Interviewer: The target is a carrier domain-containing protein from Streptosporangiales.

Its sequence is: MTELTQRLVAFIQDNLVLDGDDIKVDETTPLLVSGLLDSLRTARLLNFLRKDVGVPVPAAKLDPENFKDVATIVAMVRELESV

The starting nanobody is: EVQLVESGGRLVRTGGSLRLSCAASGLTSGYYIMSWFRQAPGKEREVVADIESLDDRTWHADFVKGRFTISRDNAKNTVYLQMNSLKPEDTAVYYCARYEFTPGDILKHWGQGTQVTVSS

Modelled complex:
């Protein structure tokens, strides 16, 4: 598990999962179909990628398949970094 | 239902300027991203610029950096693309797109497009 993967899991667990929810987040936890990503939470996630990770996500990458889980988001970020 | 209507496309000469508008209606509340895409004859649609609703941050493709600027007027629900120093290779149909984020999905809406033609 990469440092980016660990950071994203921690971010989601700490900032997007409410204390009353008994959800343990890992790199394969569904984010989009589970409803964890809504309007505000997605904005926070995209801001985290831009500000803390340093990789802004262009509109062309805004597809549900790219936001399935942490592993998928990491793959997208690495693709954006290598291009 | 979200509806996007582009306007402002026309014939201009090389070196000229043009401002495109995208008027939006039927909007939902929440975080969104608005984008301009373009499609030249025989080419795939490509992203030109985007702007996000949270803090008006923008992104511009490298091929338009320094020449095109995306902006928005929230009071009018309108997004603009200011196009300067136009070149024949900028000739394309320009499309406005809006991305809305709901639990379980990312919704994408397109306008009908506006034609920009840059003559040599």
């Amino acid at each position: 598990m990469t440092e980016l993967t660990q950071r994203l899991v921690a971010f989601i667990q700490d900032n997007l999962v409410l204390d009353g929810d008994d959800i343990k987040v890992d790199e394969t936890t569904p984010l989009l179909v589970s409803g964890l990503l809504d309007s505000l939470r997605t904005a926070r996630l995209l801001n985290f990628l831009r500000k803390d990770v340093g990789v802004p996500v262009p509109a062309a990458k805004l597809d549900p398949e790219n936001f399935k889980d942490v592993a998928t988001i990491v793959a997208m970020v690495r693709e954006l970094e290598s291009v | 239902e979200v509806q996007l209507v582009e306007s402002g496309g026309r014939l201009v000469r090389t070196g000229g300027s043009l401002r495109l508008s995208c008027a939006a209606s039927g909007l939902t509340s929440g975080y969104y991203i608005m984008s301009w895409f373009r499609q030249a004859p025989g080419k795939e649609r490509e992203v030109v610029a985007d702007i996000e609703s949270l803090d008006d941050r923008t992104w511009h493709a490298d091929f338009v950096k320094g020449r095109f600027t995306i902006s928005r007027d929230n009071a009018k629900n309108t997004v603009y693309l200011q196009m300067n120093s136009l070149k024949p290779e900028d000739t394309a149909v320009y499309y406005c797109a809006r991305y809305e984020f709901t639990p379980g999905d990312i919704l994408k809406h397109w306008g009908q497009g506006t034609q920009v033609t840059v003559s040599s």

Designer: All the structures and binding outcomes here are computed predictions, not measurements.

Interviewer: The first step is Y to M at position 31, in the binder's CDR1, numbering sequentially along each chain. What happens?

Designer: Predicted binding stays about the same, so Y31 is kept. It lies against the target's S39, A43 and L46, with a backbone hydrogen bond to S39, whereas methionine only grazes S39. The binder's F101 may compensate, since it gains contact with the target's D38 and S39, including its own backbone hydrogen bond to S39.

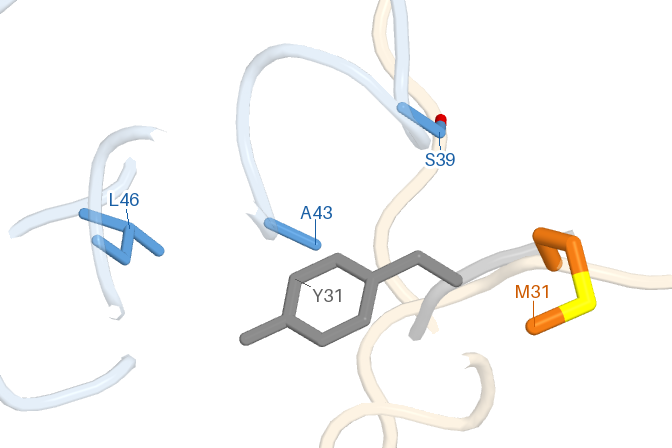
Y to M at position 31, with the old side chain in gray, the new one in orange and the target's S39, A43 and L46 in blue. These views use one predicted model apiece and draw its polar contacts as dashes; the text goes by what most predictions agree on, which may be fewer bonds.

Interviewer: What about D to T at position 50, in CDR2?

Designer: That is predicted to diminish binding greatly. The binder's D50 touches the target's A59 and hydrogen bonds to its backbone, while the threonine variant cannot be placed reliably. A branched, uncharged side chain may be unable to reproduce that bond.

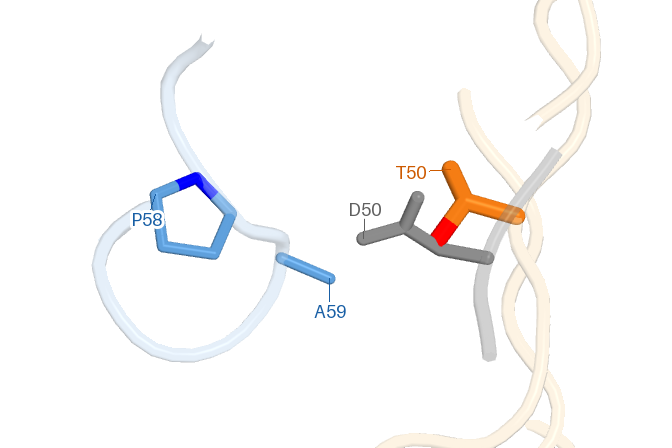
D to T at position 50, beside the target's P58 and A59.

Interviewer: And S to T at position 35, in CDR1?

Designer: It too is predicted to diminish binding sharply. The binder's S35 only brushes the target's A59, and threonine gives no dependable complex. The contacts don't explain so large a loss, though there may be no room for an extra methyl group.

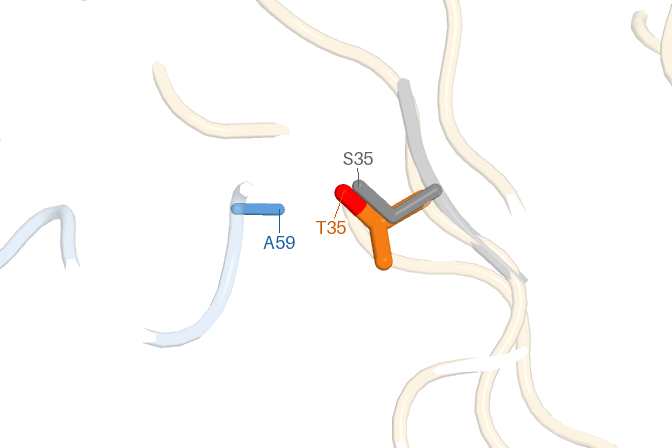
S to T at position 35, with the variant laid onto the earlier design's pose near the target's A59.

Interviewer: In CDR3, how does P to G at position 103 fare?

Designer: Predicted binding is greatly diminished. The binder's P103 rests against the target's D38, and with glycine the docking becomes uncertain. Glycine has no side chain to offer D38 and probably loosens the loop.

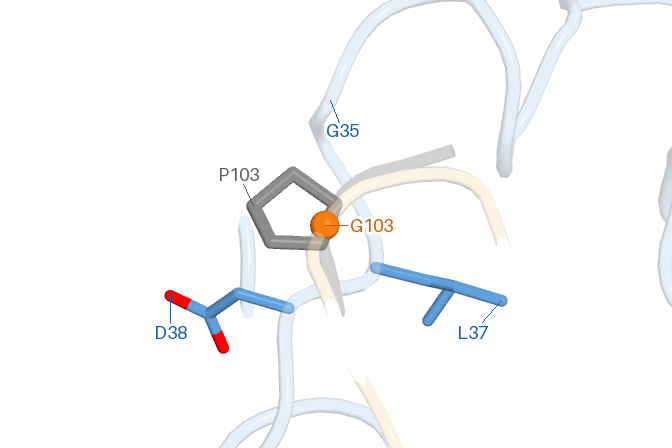
P to G at position 103, near the target's G35, L37 and D38.

Interviewer: And P to A at position 103?

Designer: Alanine is predicted to diminish binding, though less severely than glycine. Again no trustworthy arrangement emerges. Its methyl group may replace a little of proline's contact with the target's D38, and it leaves the backbone less free than glycine does.

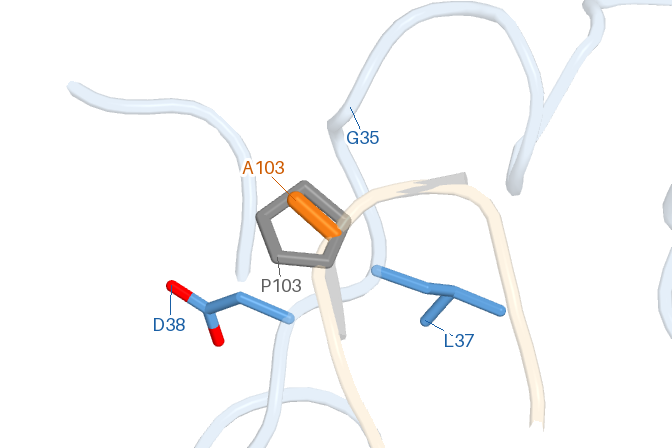
P to A at position 103, with the target's G35, L37 and D38.

Interviewer: What does F to D at position 101 do in the same loop?

Designer: It is predicted to diminish binding by a wide margin. The binder's F101 sits against the target's T42 and L62, and the aspartate variant has no clear placement. The likely cost is trading a large nonpolar ring for a small charged group that prefers water.

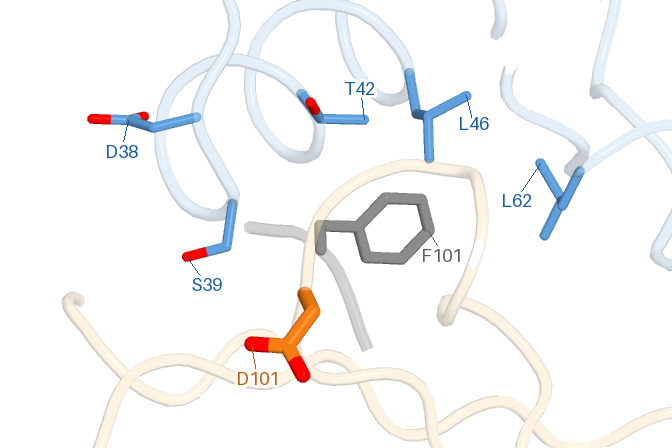
F to D at position 101, among the target's D38, S39, T42, L46 and L62.

Interviewer: Back in CDR1, what comes of I to L at position 33?

Designer: The substitution is predicted to diminish binding. The binder's I33 meets the target's L62, but with leucine the fit is unresolved. These side chains are equal in size and both hydrophobic, which suggests that the position of the branch matters.

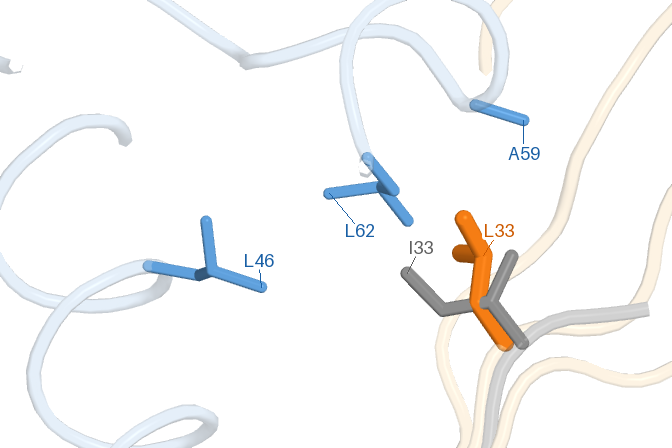
I to L at position 33, near the target's L46, A59 and L62.

Interviewer: How about Y to R at position 31?

Designer: Arginine is predicted to diminish binding. There is no reliable structure to compare with tyrosine's contacts at the target's S39, A43 and L46. Since methionine is tolerated, the trouble may be a charge beside this largely nonpolar helical patch, more than the missing ring.

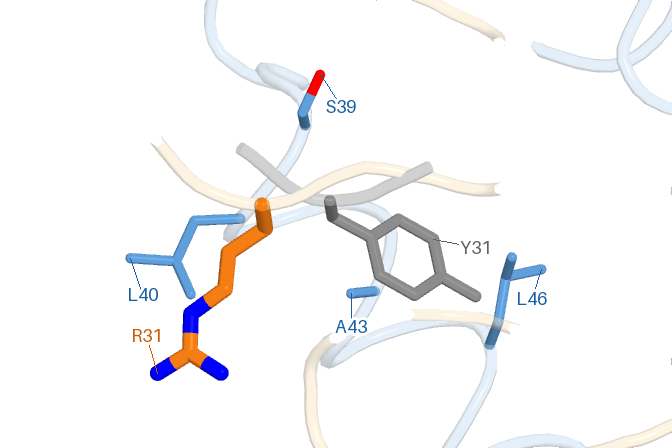
Y to R at position 31, beside the target's S39, L40, A43 and L46.

Interviewer: And P to D at position 103?

Designer: This is predicted to diminish binding greatly, so the starting nanobody remains the best design so far. The variant's contacts are too uncertain to describe. Proline touches the target's D38, however, and an aspartate in its place would plausibly be repelled.

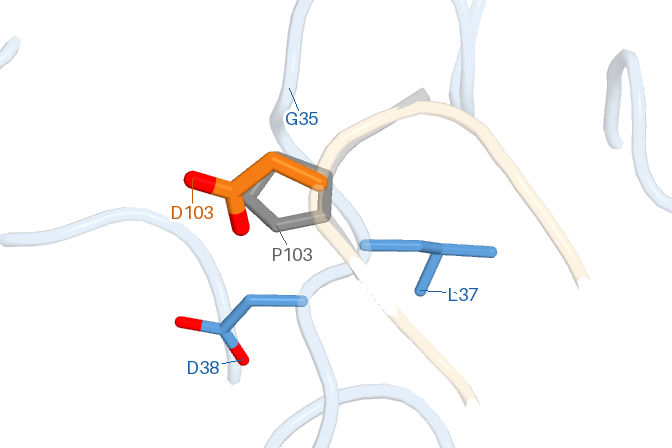
P to D at position 103, alongside the target's G35, L37 and D38.

Interviewer: What about R to S at position 57, in CDR2?

Designer: That is predicted to boost binding greatly, and the variant becomes the best design so far. The binder's R57 presses against the target's R50, bringing positive charges together. Serine keeps the contact and hydrogen bonds to R50, while the binder's D55 gains a salt bridge with the target's K51. Removing the repulsion probably lets CDR2 settle against this basic patch.

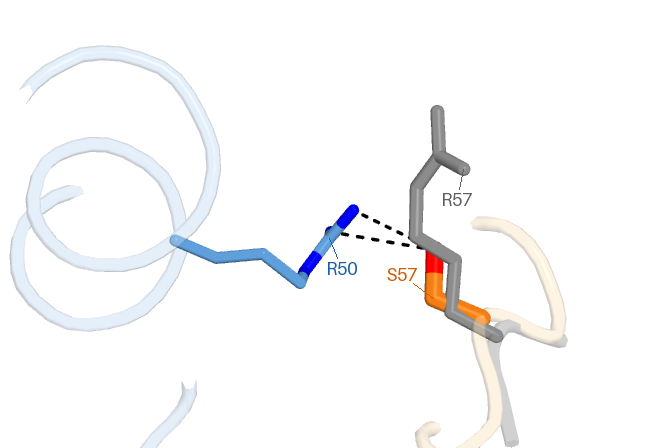
R to S at position 57, next to the target's R50.

Interviewer: With S57 carried forward, what does P to R at position 103 do?

Designer: It is predicted to leave binding essentially unchanged, so proline stays. Arginine keeps the contact with the target's D38 and reaches G35. The binder's F101 also gains a backbone hydrogen bond to the target's S39 and contact with L46 and L62. In exchange, the binder's G104 loses its backbone hydrogen bond with the target's L32, and the binder's I106 leaves the target's L62 and D63. The gains and losses appear to cancel.

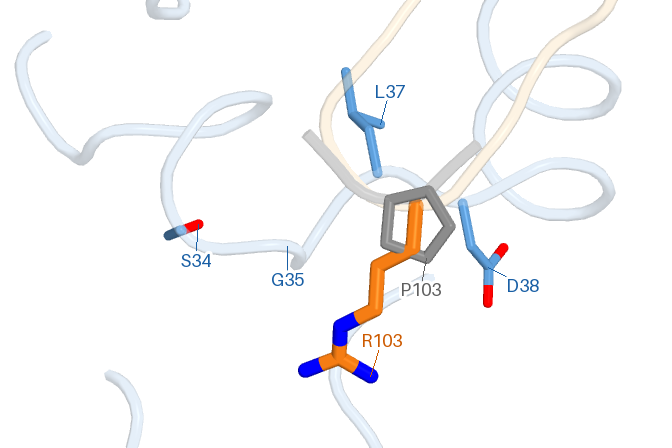
P to R at position 103, near the target's S34, G35, L37 and D38.

Interviewer: How does I to V at position 33 fare?

Designer: Valine is predicted to boost binding and is carried forward. It touches the target's L62 as isoleucine does, while the binder's K108 loses its salt bridge with the target's D63, so the contacts don't account for the gain. Perhaps valine fits more easily because it keeps isoleucine's branch near the backbone with less bulk.

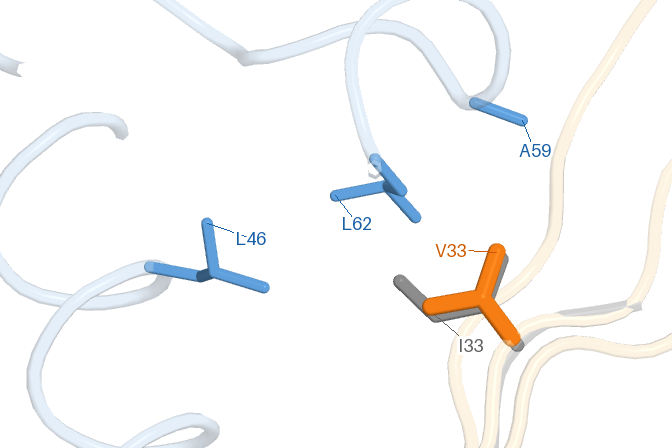
I to V at position 33, with the target's L46, A59 and L62.

Interviewer: And Y to I at position 99, in CDR3?

Designer: This step is predicted to boost binding, so I99 joins S57 and V33 in the best design so far. Isoleucine gives up tyrosine's hydrogen bond to the backbone of the target's A59 but still lies against A59 and L62. The binder's F101 gains contact with the target's L46, and the binder's K108 regains its salt bridge with the target's D63. A more compact hydrophobic residue may let the loop seat better.

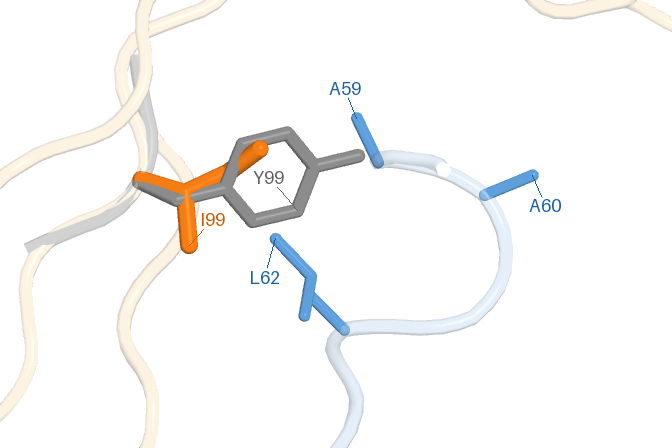
Y to I at position 99, beside the target's A59, A60 and L62.

Interviewer: What comes of V to W at position 33?

Designer: Tryptophan is predicted to diminish binding, so valine stays. Where valine meets only the target's L62, tryptophan also reaches L46, V57, P58 and A59, and the binder's F101 gains contact with the target's L62. Yet the binder's D55 loses its salt bridge with the target's K51. The large ring may crowd the interface and shift CDR2, outweighing the added contact.

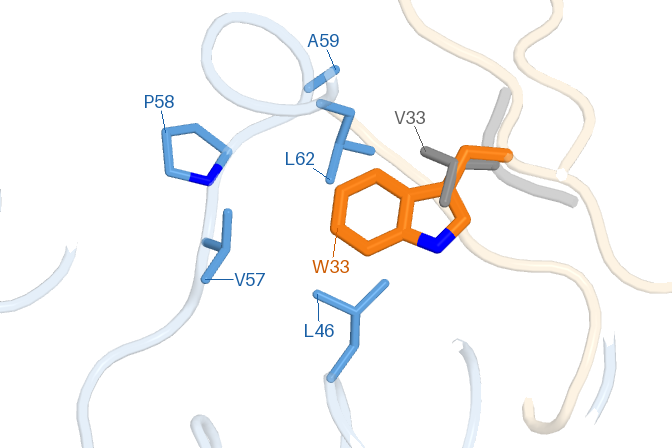
V to W at position 33, among the target's L46, V57, P58, A59 and L62.

Interviewer: How about Y to P at position 31?

Designer: Predicted binding is diminished, and tyrosine is kept. In the best design so far, Y31 touches the target's A43 and L46 and has a backbone hydrogen bond to S39. Proline touches S39, L40 and A43, without that bond or the reach to L46. Elsewhere, the binder's L54 and F101 pick up the target's A43 and S39 respectively, and the binder's D55 hydrogen bonds to the target's N47, but the binder's I99 comes away from the target's A59. Methionine loses the S39 bond too at no evident cost, so proline's rigid backbone may be the problem, shifting how the binder sits.

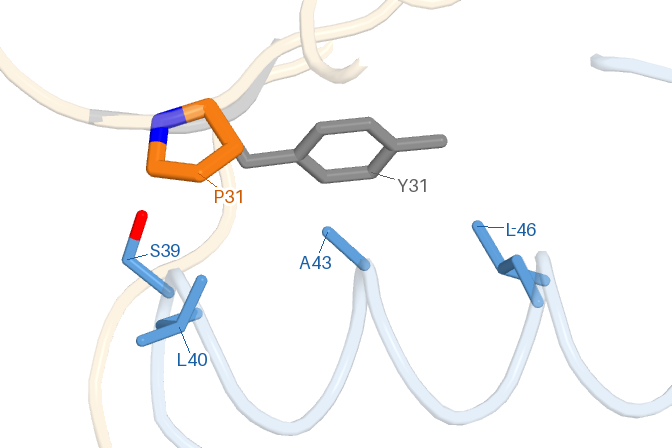
Y to P at position 31, near the target's S39, L40, A43 and L46.

Interviewer: And W to L at position 59, in CDR2?

Designer: Binding is predicted to hold about level, so the binder keeps W59. Leucine covers the target's P56 and P58 as tryptophan does, and the binder's F101 gains contact with the target's L62. A smaller hydrophobic side chain seems sufficient for these prolines.

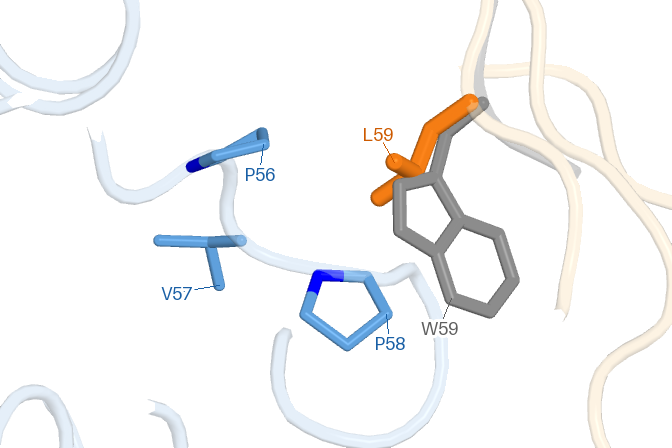
W to L at position 59, beside the target's P56, V57 and P58.

Interviewer: Which design comes out best overall?

Designer: The one combining I to V at position 33, R to S at position 57 and Y to I at position 99. Together they are predicted to boost binding greatly over the start, and the complex is modelled with confidence.

Its sequence is: EVQLVESGGRLVRTGGSLRLSCAASGLTSGYYVMSWFRQAPGKEREVVADIESLDDSTWHADFVKGRFTISRDNAKNTVYLQMNSLKPEDTAVYYCARIEFTPGDILKHWGQGTQVTVSS

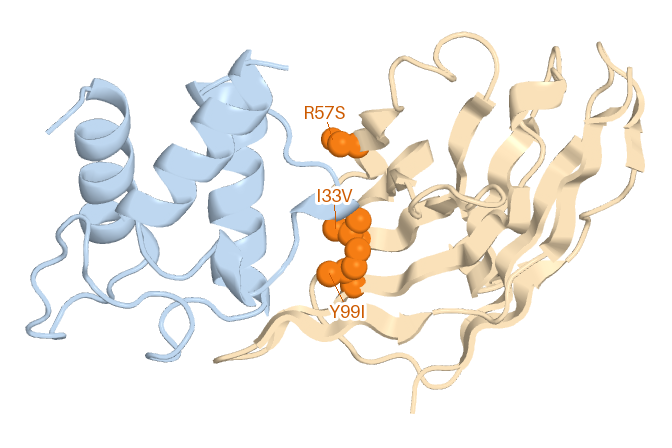
The whole final complex, with the target in pale blue, the binder in pale orange and the side chains that differ from the start as orange spheres.

Interviewer: What does this target want from a binder?

Designer: The predictions favor acidic and small polar side chains opposite the target's R50 and K51. The binder's E52 and D55 form salt bridges there and its S57 adds a hydrogen bond, whereas arginine at position 57 is strongly disfavored.

Around the target's A59 and L62, they favor compact, branched hydrophobic residues: valine at binder position 33, rather than leucine or tryptophan, and isoleucine at 99. They also favor keeping the binder's D50, bonded to the backbone of A59, and its small S35, as even threonine is costly at either. The binder's F37 and V47 add nonpolar contact around the target's A60, and either tryptophan or leucine at binder position 59 covers the target's P56 and P58.

In CDR3, the favored design sets F101 against the target's T42 and L46, G104 against the backbone of the target's L32, I106 against the target's L62, D63, P64 and F67, and K108 in a salt bridge with the target's D63. Aspartate is disfavored at binder position 101, while 103 accepts proline or arginine but fares poorly with glycine, alanine or aspartate. At binder position 31, the predictions favor tyrosine or methionine over charged arginine or rigid proline.